Reading a minibinder against ZapE, swap by swap

The target is cell division protein ZapE from Pseudomonadota, or possibly one domain of it: MGNAGRWRWCDLPVPRAVGGIARLSFDELCVAARGAADYLALAQHFHTLFIDNIPRLRTDKRNEAVRFVTLIDALYEHKVKLVASADGEPDALYPAGDGAFEFERTVSRLMEMRAQHYLALPHLGRSD

The starting minibinder: SPNEIIDWVEELLDSGKVLIGIVPFKPKPSKKEKKKRKEEILSQLPGYEYDPKKRELKRKKKQ

Predicted structure:
């Protein structure tokens, strides 16, 4: 029963976490039924997030795409640093389907999250 | 331990996948580029210092 699998503000398990840095897969974050509260808690608690295996989302994966958009919004608003592996460049991840136009903002945010000005911003987390 | 994060970065760089976030967007780096990318990622982690000679990631004293 280690706290590495869970932290106190939500039910999302975080089995791999070290010193303000967490590692989760796309499946754990966006295929599982998670919501905005989970992503907000992550963004407030962790200053850096590793995300494994972001897929190219087909048109029938709208729920996963919406969750991913919600996740990236939360990370970006809190200036969380991202380290992720993916099956394509950001603009290839959800190019068509319901919400694809809104996904273009997420693409822009992902591109900004690698820029030096973003990396230099302090994390906007809870005061621990 | 914080050194576990080094393993995470190495796994990401060895995955053959596109990288998003801290490191610039390059899908299949050479061995030399992987070493450079590893050092870049680890040096950008807030609150940590990376010593490549010791392969050690230390929490900075300042919180």
């Amino acid at each position: 029963m280690g706290n590495a699998g869970r932290w106190r503000w939500c039910d999302l398990p975080v089995p791999r976490a070290v010193g303000g840095i967490a590692r989760l897969s796309f499946d754990e974050l966006c295929v599982a039924a998670r919501g905005a509260a989970d992503y907000l808690a992550l963004a407030q608690h962790f200053h850096t997030l590793f995300i494994d295996n972001i897929p190219r989302l087909r048109t029938d994966k709208r729920n996963e795409a919406v969750r991913f958009v919600t996740l990236i919004d939360a990370l970006y608003e809190h200036k969380v640093k991202l380290v992720a592996s993916a099956d394509g460049e950001p603009d290839a991840l959800y190019p068509a389907g319901d919400g694809a136009f809104e996904f273009e903002r997420t693409v822009s945010r992902l591109m900004e999250m690698r820029a030096q000005h973003y990396l230099a911003l302090p994390h906007l987390g809870r005061s621990d | 331990s914080p050194n576990e994060i080094i393993d995470w970065v190495e796994e990401l760089l060895d995955s053959g996948k596109v990288l998003i976030g801290i490191v610039p967007f390059k899908p299949k780096p050479s061995k030399k580029e992987k070493k450079k990318r590893k050092e870049e990622i680890l040096s950008q982690l807030p609150g940590y210092e990376y010593d490549p000679k010791k392969r050690e990631l230390k929490r900075k004293k300042k919180q």

Every structure and every effect on binding described here is computed, not measured.

The first variant makes the binder swaps I41→R and L45→I. I41 rests on target V83, and L45 on target I21. With both swaps, the complex is predicted to be less stable, so the starting sequence remains the working design. Neither new residue holds a steady contact, which suggests that two useful hydrophobic touches have gone unreplaced.

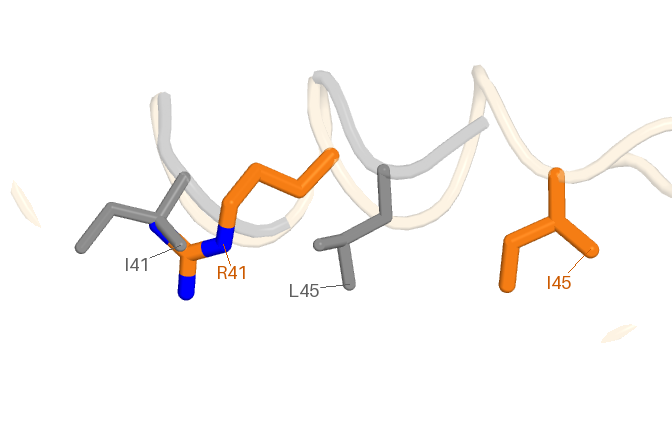
L45→I and I41→R, with the old binder laid onto the new pose: old side chains are gray, new ones orange, and no target residue (blue in these close-ups) is near enough to draw. These views use one predicted model apiece and draw its polar contacts as dashes; only those that persist from model to model count as bonds in the text.

Next come V18→A and I22→L. Binder V18 makes a backbone hydrogen bond to target A86 and touches G88 and E89; binder I22 bonds likewise to target L82 and lies against K81, V83 and L119. The computed verdict is no real change, and neither swap is kept. The E89 and K81 contacts go, but both backbone bonds survive, which may explain the tolerance.

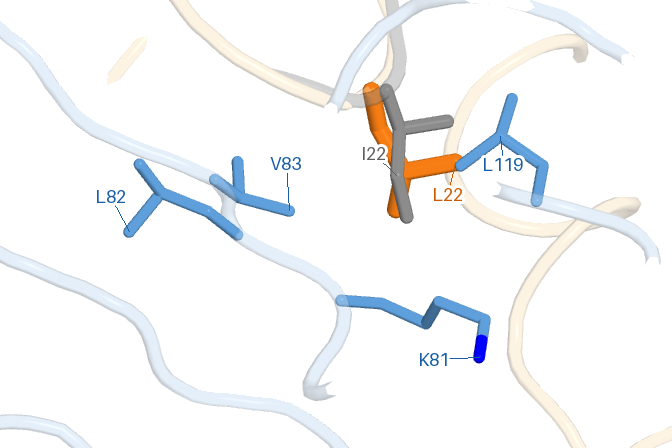
I22→L beside target K81, L82, V83 and L119.

E4→K and L12→F alter the binder's first helix, where E4 touches target V18 and L12 sits on target F50, V83 and S85. Predicted binding improves, and this becomes the working design. K4 only grazes the target, whereas F12 keeps leucine's partners and adds R23, I51, D52 and A84. The broad ring probably fills this patch better, though the swaps are not tested separately.

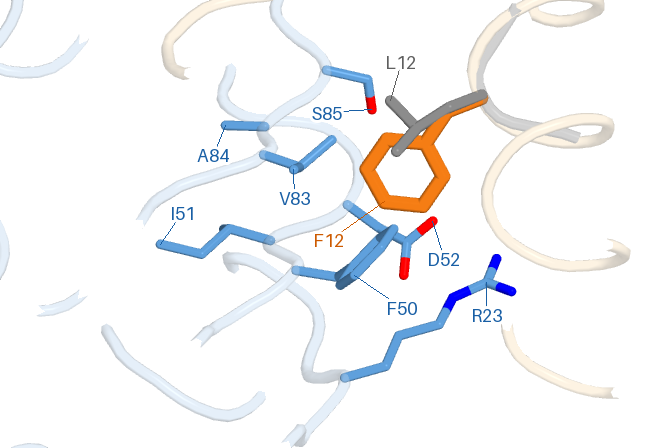
L12→F among target R23, F50, I51, D52, V83, A84 and S85.

N3→Q changes a binder residue with no steady contact, while V18→T changes the one beside target A86, G88 and E89. In the model, this variant associates about as readily as the working design, and it is set aside. Q3 stays off the interface, and threonine, shaped much like valine, reproduces its contacts.

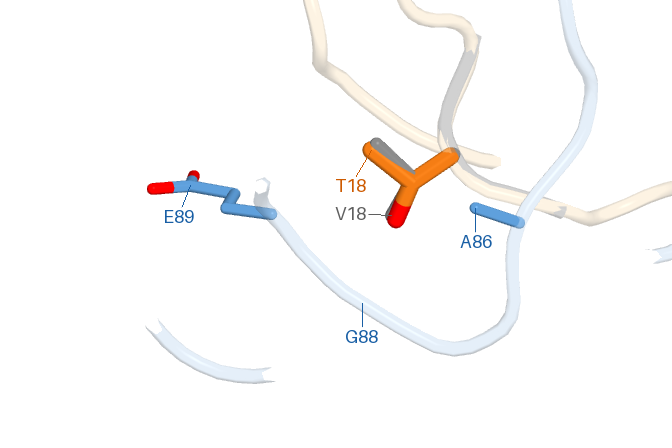
V18→T beside target A86, G88 and E89.

F25→M and Q44→K follow. Binder F25 now has no steady partner, and Q44 only brushes target L119. Once they are introduced, the predicted interaction strengthens, and both are carried forward. M25 also lacks a partner, K44 skims target Q116 and L119, and binder I22 regains target K81. These small shifts do not clearly explain the gain.

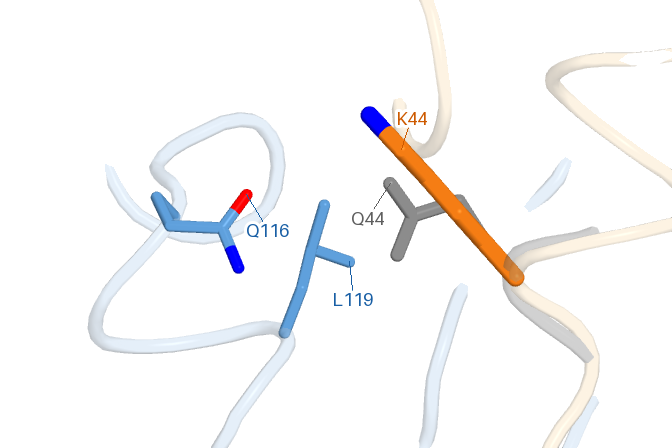
Q44→K near target Q116 and L119.

V18→T now comes alone, again at the binder position facing target A86, G88 and E89. By the model's reckoning this is a stronger binder, and it becomes the working design. Its contacts match valine's. A hydroxyl may suit this polar edge, but the earlier neutral result suggests that the benefit depends on the rest of the sequence.

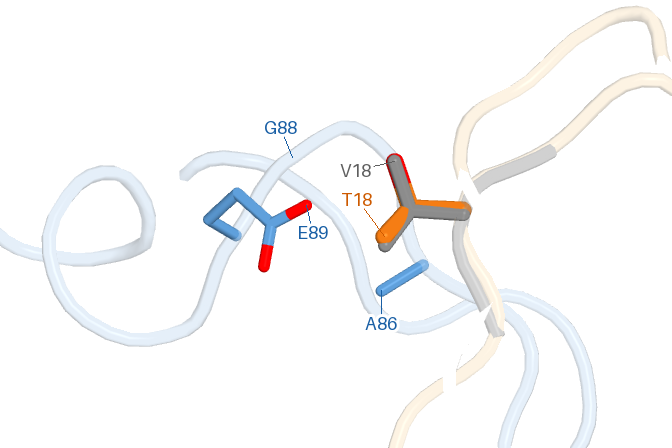
V18→T with target A86, G88 and E89.

The next swaps are W8→D and G21→W. Binder W8 spreads across target R16, A17, V18, R23 and F50, while binder G21 lies just within reach of target L82, M113 and R114. The complex is predicted to be far less stable, and both are dropped. No reliable pose emerges, so new contacts cannot be read. Losing a large ring and crowding a glycine site are both plausible causes.

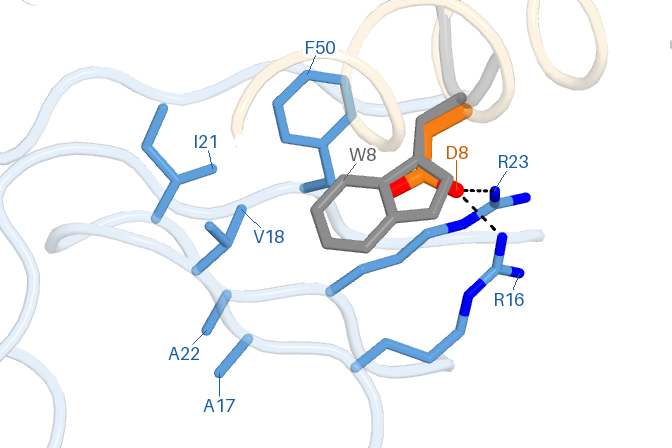
W8→D with target R16, A17, V18, I21, A22, R23 and F50.

P29→A and E39→S change two binder residues that have no steady contact with the target. The computed verdict is improvement, and both join the working design. Neither new residue engages the target, but binder I22 and K44 settle against target L119. Any benefit is presumably indirect, perhaps through the way the binder's loop and second helix sit.

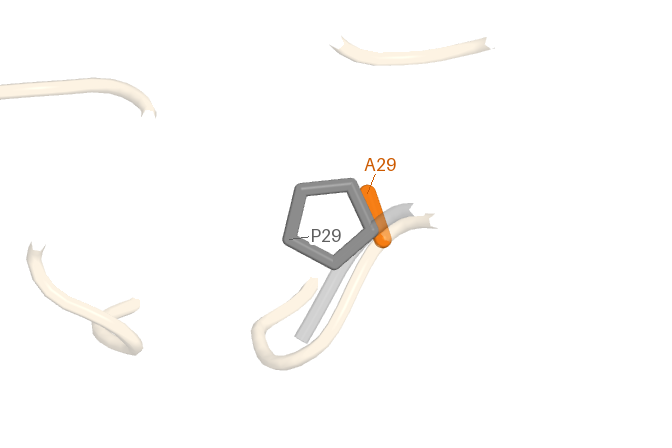
P29→A, with no target residue near enough to draw.

S1→Q and K44→E come next. Binder S1 grazes target V18, and binder K44 leans on target L119. Predicted binding deteriorates sharply, so the working design stands. Q1 still grazes the same residue, while E44 only skims target K81, Q116 and L119. Glutamate may lack the long hydrocarbon stem needed to lie against the leucine.

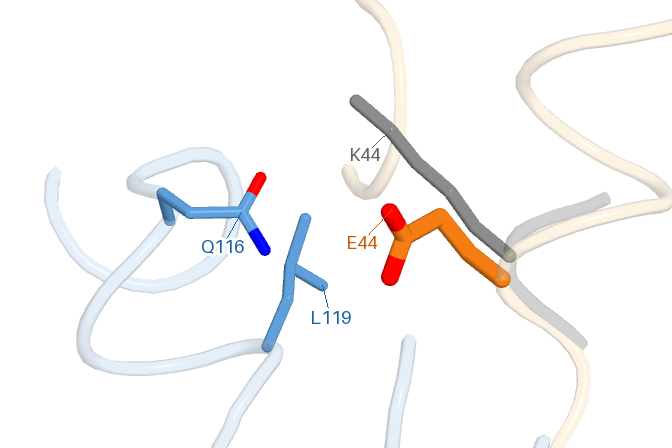
K44→E near target Q116 and L119.

W8→V replaces the binder ring covering target R16, A17, V18, R23 and F50, and I41→L replaces a residue now just brushing target V83. The modelled variant associates much less readily and is discarded. L41 does settle on V83, but V8 reaches only R23 and F50. Valine is probably too small to cover the tryptophan's surface, however hydrophobic it is.

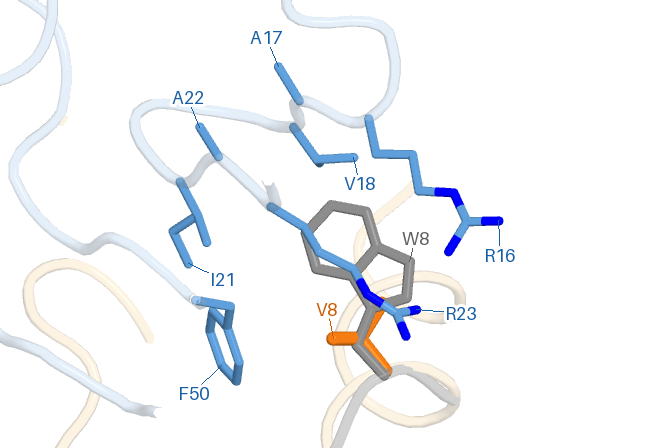
W8→V with target R16, A17, V18, I21, A22, R23 and F50.

The binder next takes I5→D and E11→H. I5 nestles against target V18, I21 and F50, and E11 forms a salt bridge with target R23. The predicted interaction weakens greatly, and neither swap stays. H11 trades the salt bridge for hydrogen bonds to target R23 and D52, while D5 retains only target V18. A carboxylate is likely a poor fit for that hydrophobic cluster.

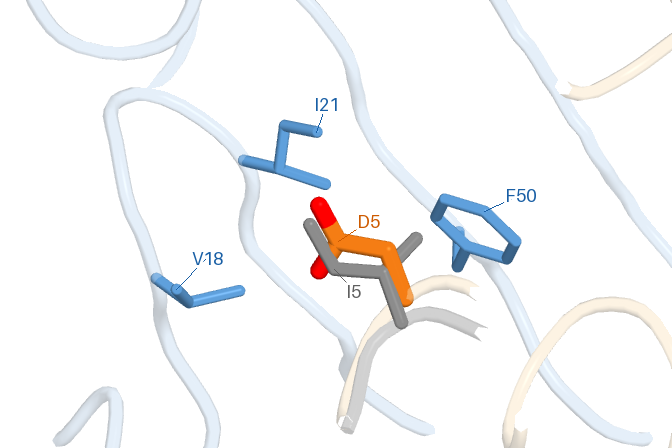
I5→D beside target V18, I21 and F50.

K4→W and G21→V change binder K4, which rests on target V18, and binder G21, close to target L82, M113 and R114. By the model's reckoning this is a far weaker binder, and it is not kept. W4 finds no steady partner. V21 presses on target L82, L110, M113 and R114 and makes a backbone bond to A84. Extra contacts need not help: these may reflect crowding where glycine fits easily.

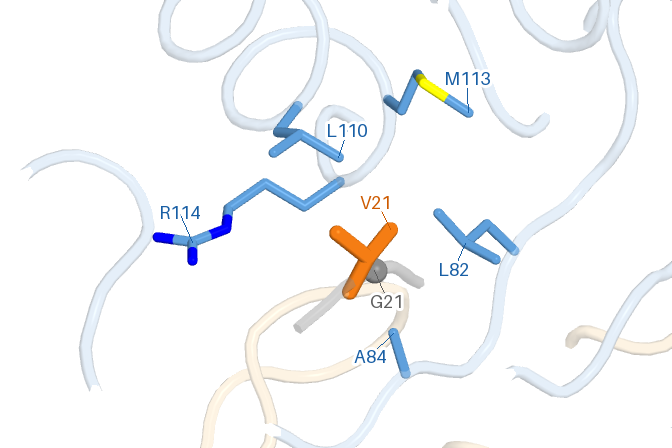
G21→V among target L82, A84, L110, M113 and R114.

K4→I and V9→G act on the binder residues touching target V18 and F50, respectively. With them, the complex is expected to be much less stable, so both are dropped. Each new residue only grazes its partner, and binder W8 loses target A17 and V18. Glycine removes a hydrophobic side chain and tends to loosen helices, which could unsettle this whole face.

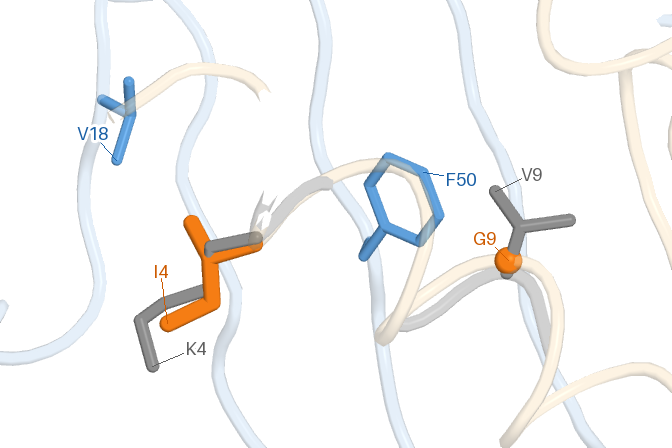
K4→I and V9→G beside target V18 and F50.

K26→L alters a binder loop residue that lightly touches target E89. The computed verdict is essentially no change, and lysine stays. Leucine lies more fully against E89, but a hydrophobic contact with a charged residue probably offers little.

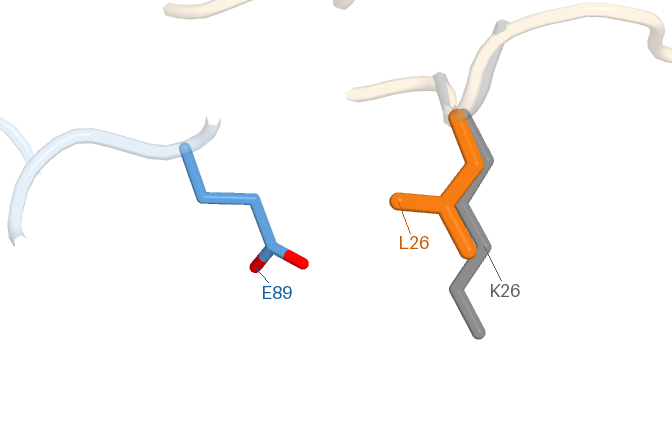
K26→L beside target E89.

K44→Q and P46→A follow, with binder K44 on target L119 and binder P46 against target H47 and K81. Predicted binding deteriorates severely, leaving the working design unchanged. Q44 only skims the target, and A46 keeps H47 alone. Looser packing at both sites and the loss of proline's rigidity could each contribute.

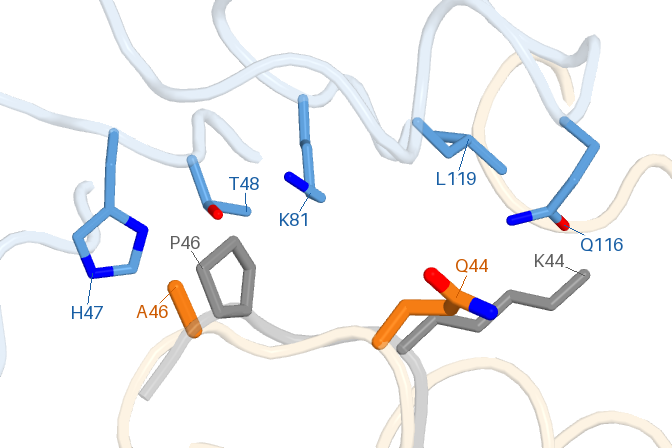
P46→A and K44→Q near target H47, T48, K81, Q116 and L119.

F12→V replaces the binder ring lying among target F50, V83 and their neighbors, and K26→E reverses the charge near target E89. The modelled variant associates less readily and is set aside. V12 touches only F50, and E26 has no steady contact. This fits the earlier hint that position 12 benefits from bulk, although repulsion from E89 may also matter.

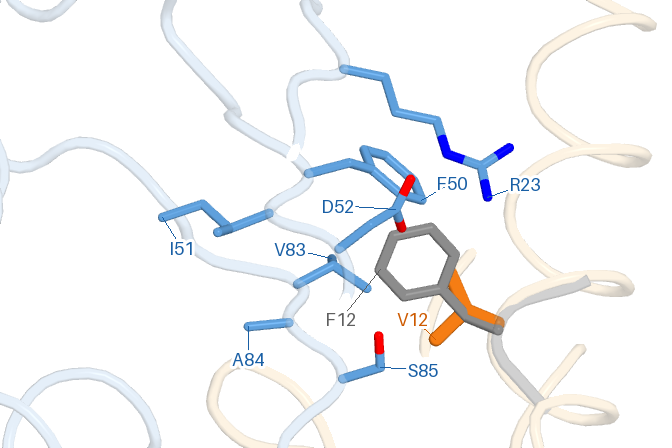
F12→V among target R23, F50, I51, D52, V83, A84 and S85.

E11→W and L19→K change the binder's salt bridge to target R23 and its contact with target S85. The predicted interaction weakens greatly, and neither is kept. W11 lies on target R23 and D52, K19 merely brushes target A84, and binder F12 loses target R23, F50 and I51. Besides giving up the charge pair, the variant may be pushing F12 out of place.

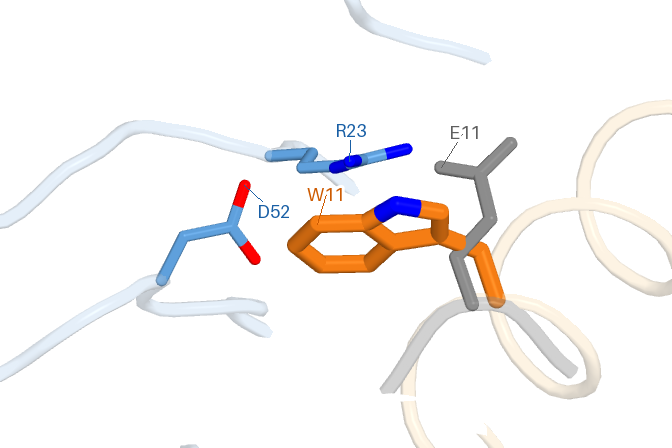
E11→W beside target R23 and D52.

I5→N alone changes the binder residue set against target V18, I21 and F50. By the model's reckoning this is a far weaker binder, so isoleucine stays. Like aspartate, asparagine keeps only target V18. Since it is uncharged, the likely problem shared by both is lost hydrophobic packing.

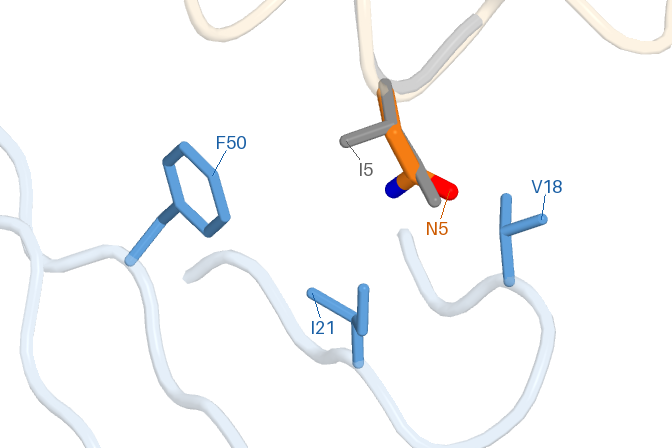
I5→N beside target V18, I21 and F50.

The best design overall carries E4→K, L12→F, V18→T, F25→M, P29→A, E39→S and Q44→K. It is predicted to bind far better than the start, with a confidently modelled interface.

Its sequence is: SPNKIIDWVEEFLDSGKTLIGIVPMKPKASKKEKKKRKSEILSKLPGYEYDPKKRELKRKKKQ

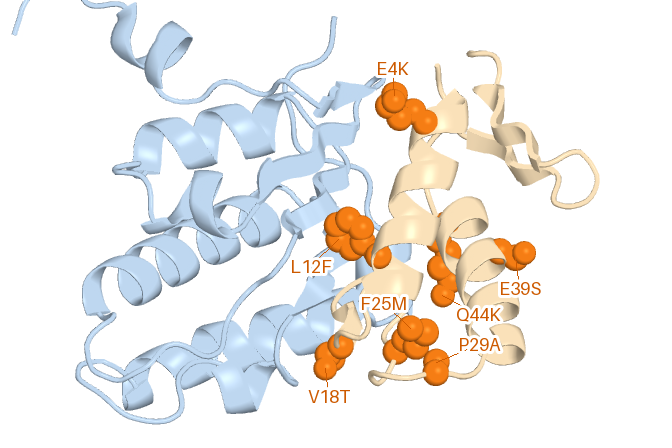
The final complex, with the target pale blue, the binder pale orange and the side chains that differ from the start as orange spheres.

The predictions favor a binder helix that covers the target surface around V18, I21, F50 and V83 with hydrophobic side chains: isoleucine at binder position 5, valine at 9, and large aromatic rings at 8 and 12. Beside them, glutamate at 11 pairs with target R23, and lysine at 17 with target D87. Binder residues 18, 20 and 22 make backbone hydrogen bonds to target A86, A84 and L82, with threonine modelled as at least as good as valine at 18 and isoleucines packing at 20 and 22. Lysine at 44 and proline at 46 appear to secure the edge at target L119, H47 and K81.

The predictions argue most directly against a polar residue at binder position 5. From paired swaps, and so less certainly, they also discourage shrinking 8, 9 or 12, enlarging glycine 21, giving up the salt bridge at 11, and replacing lysine 44 or proline 46.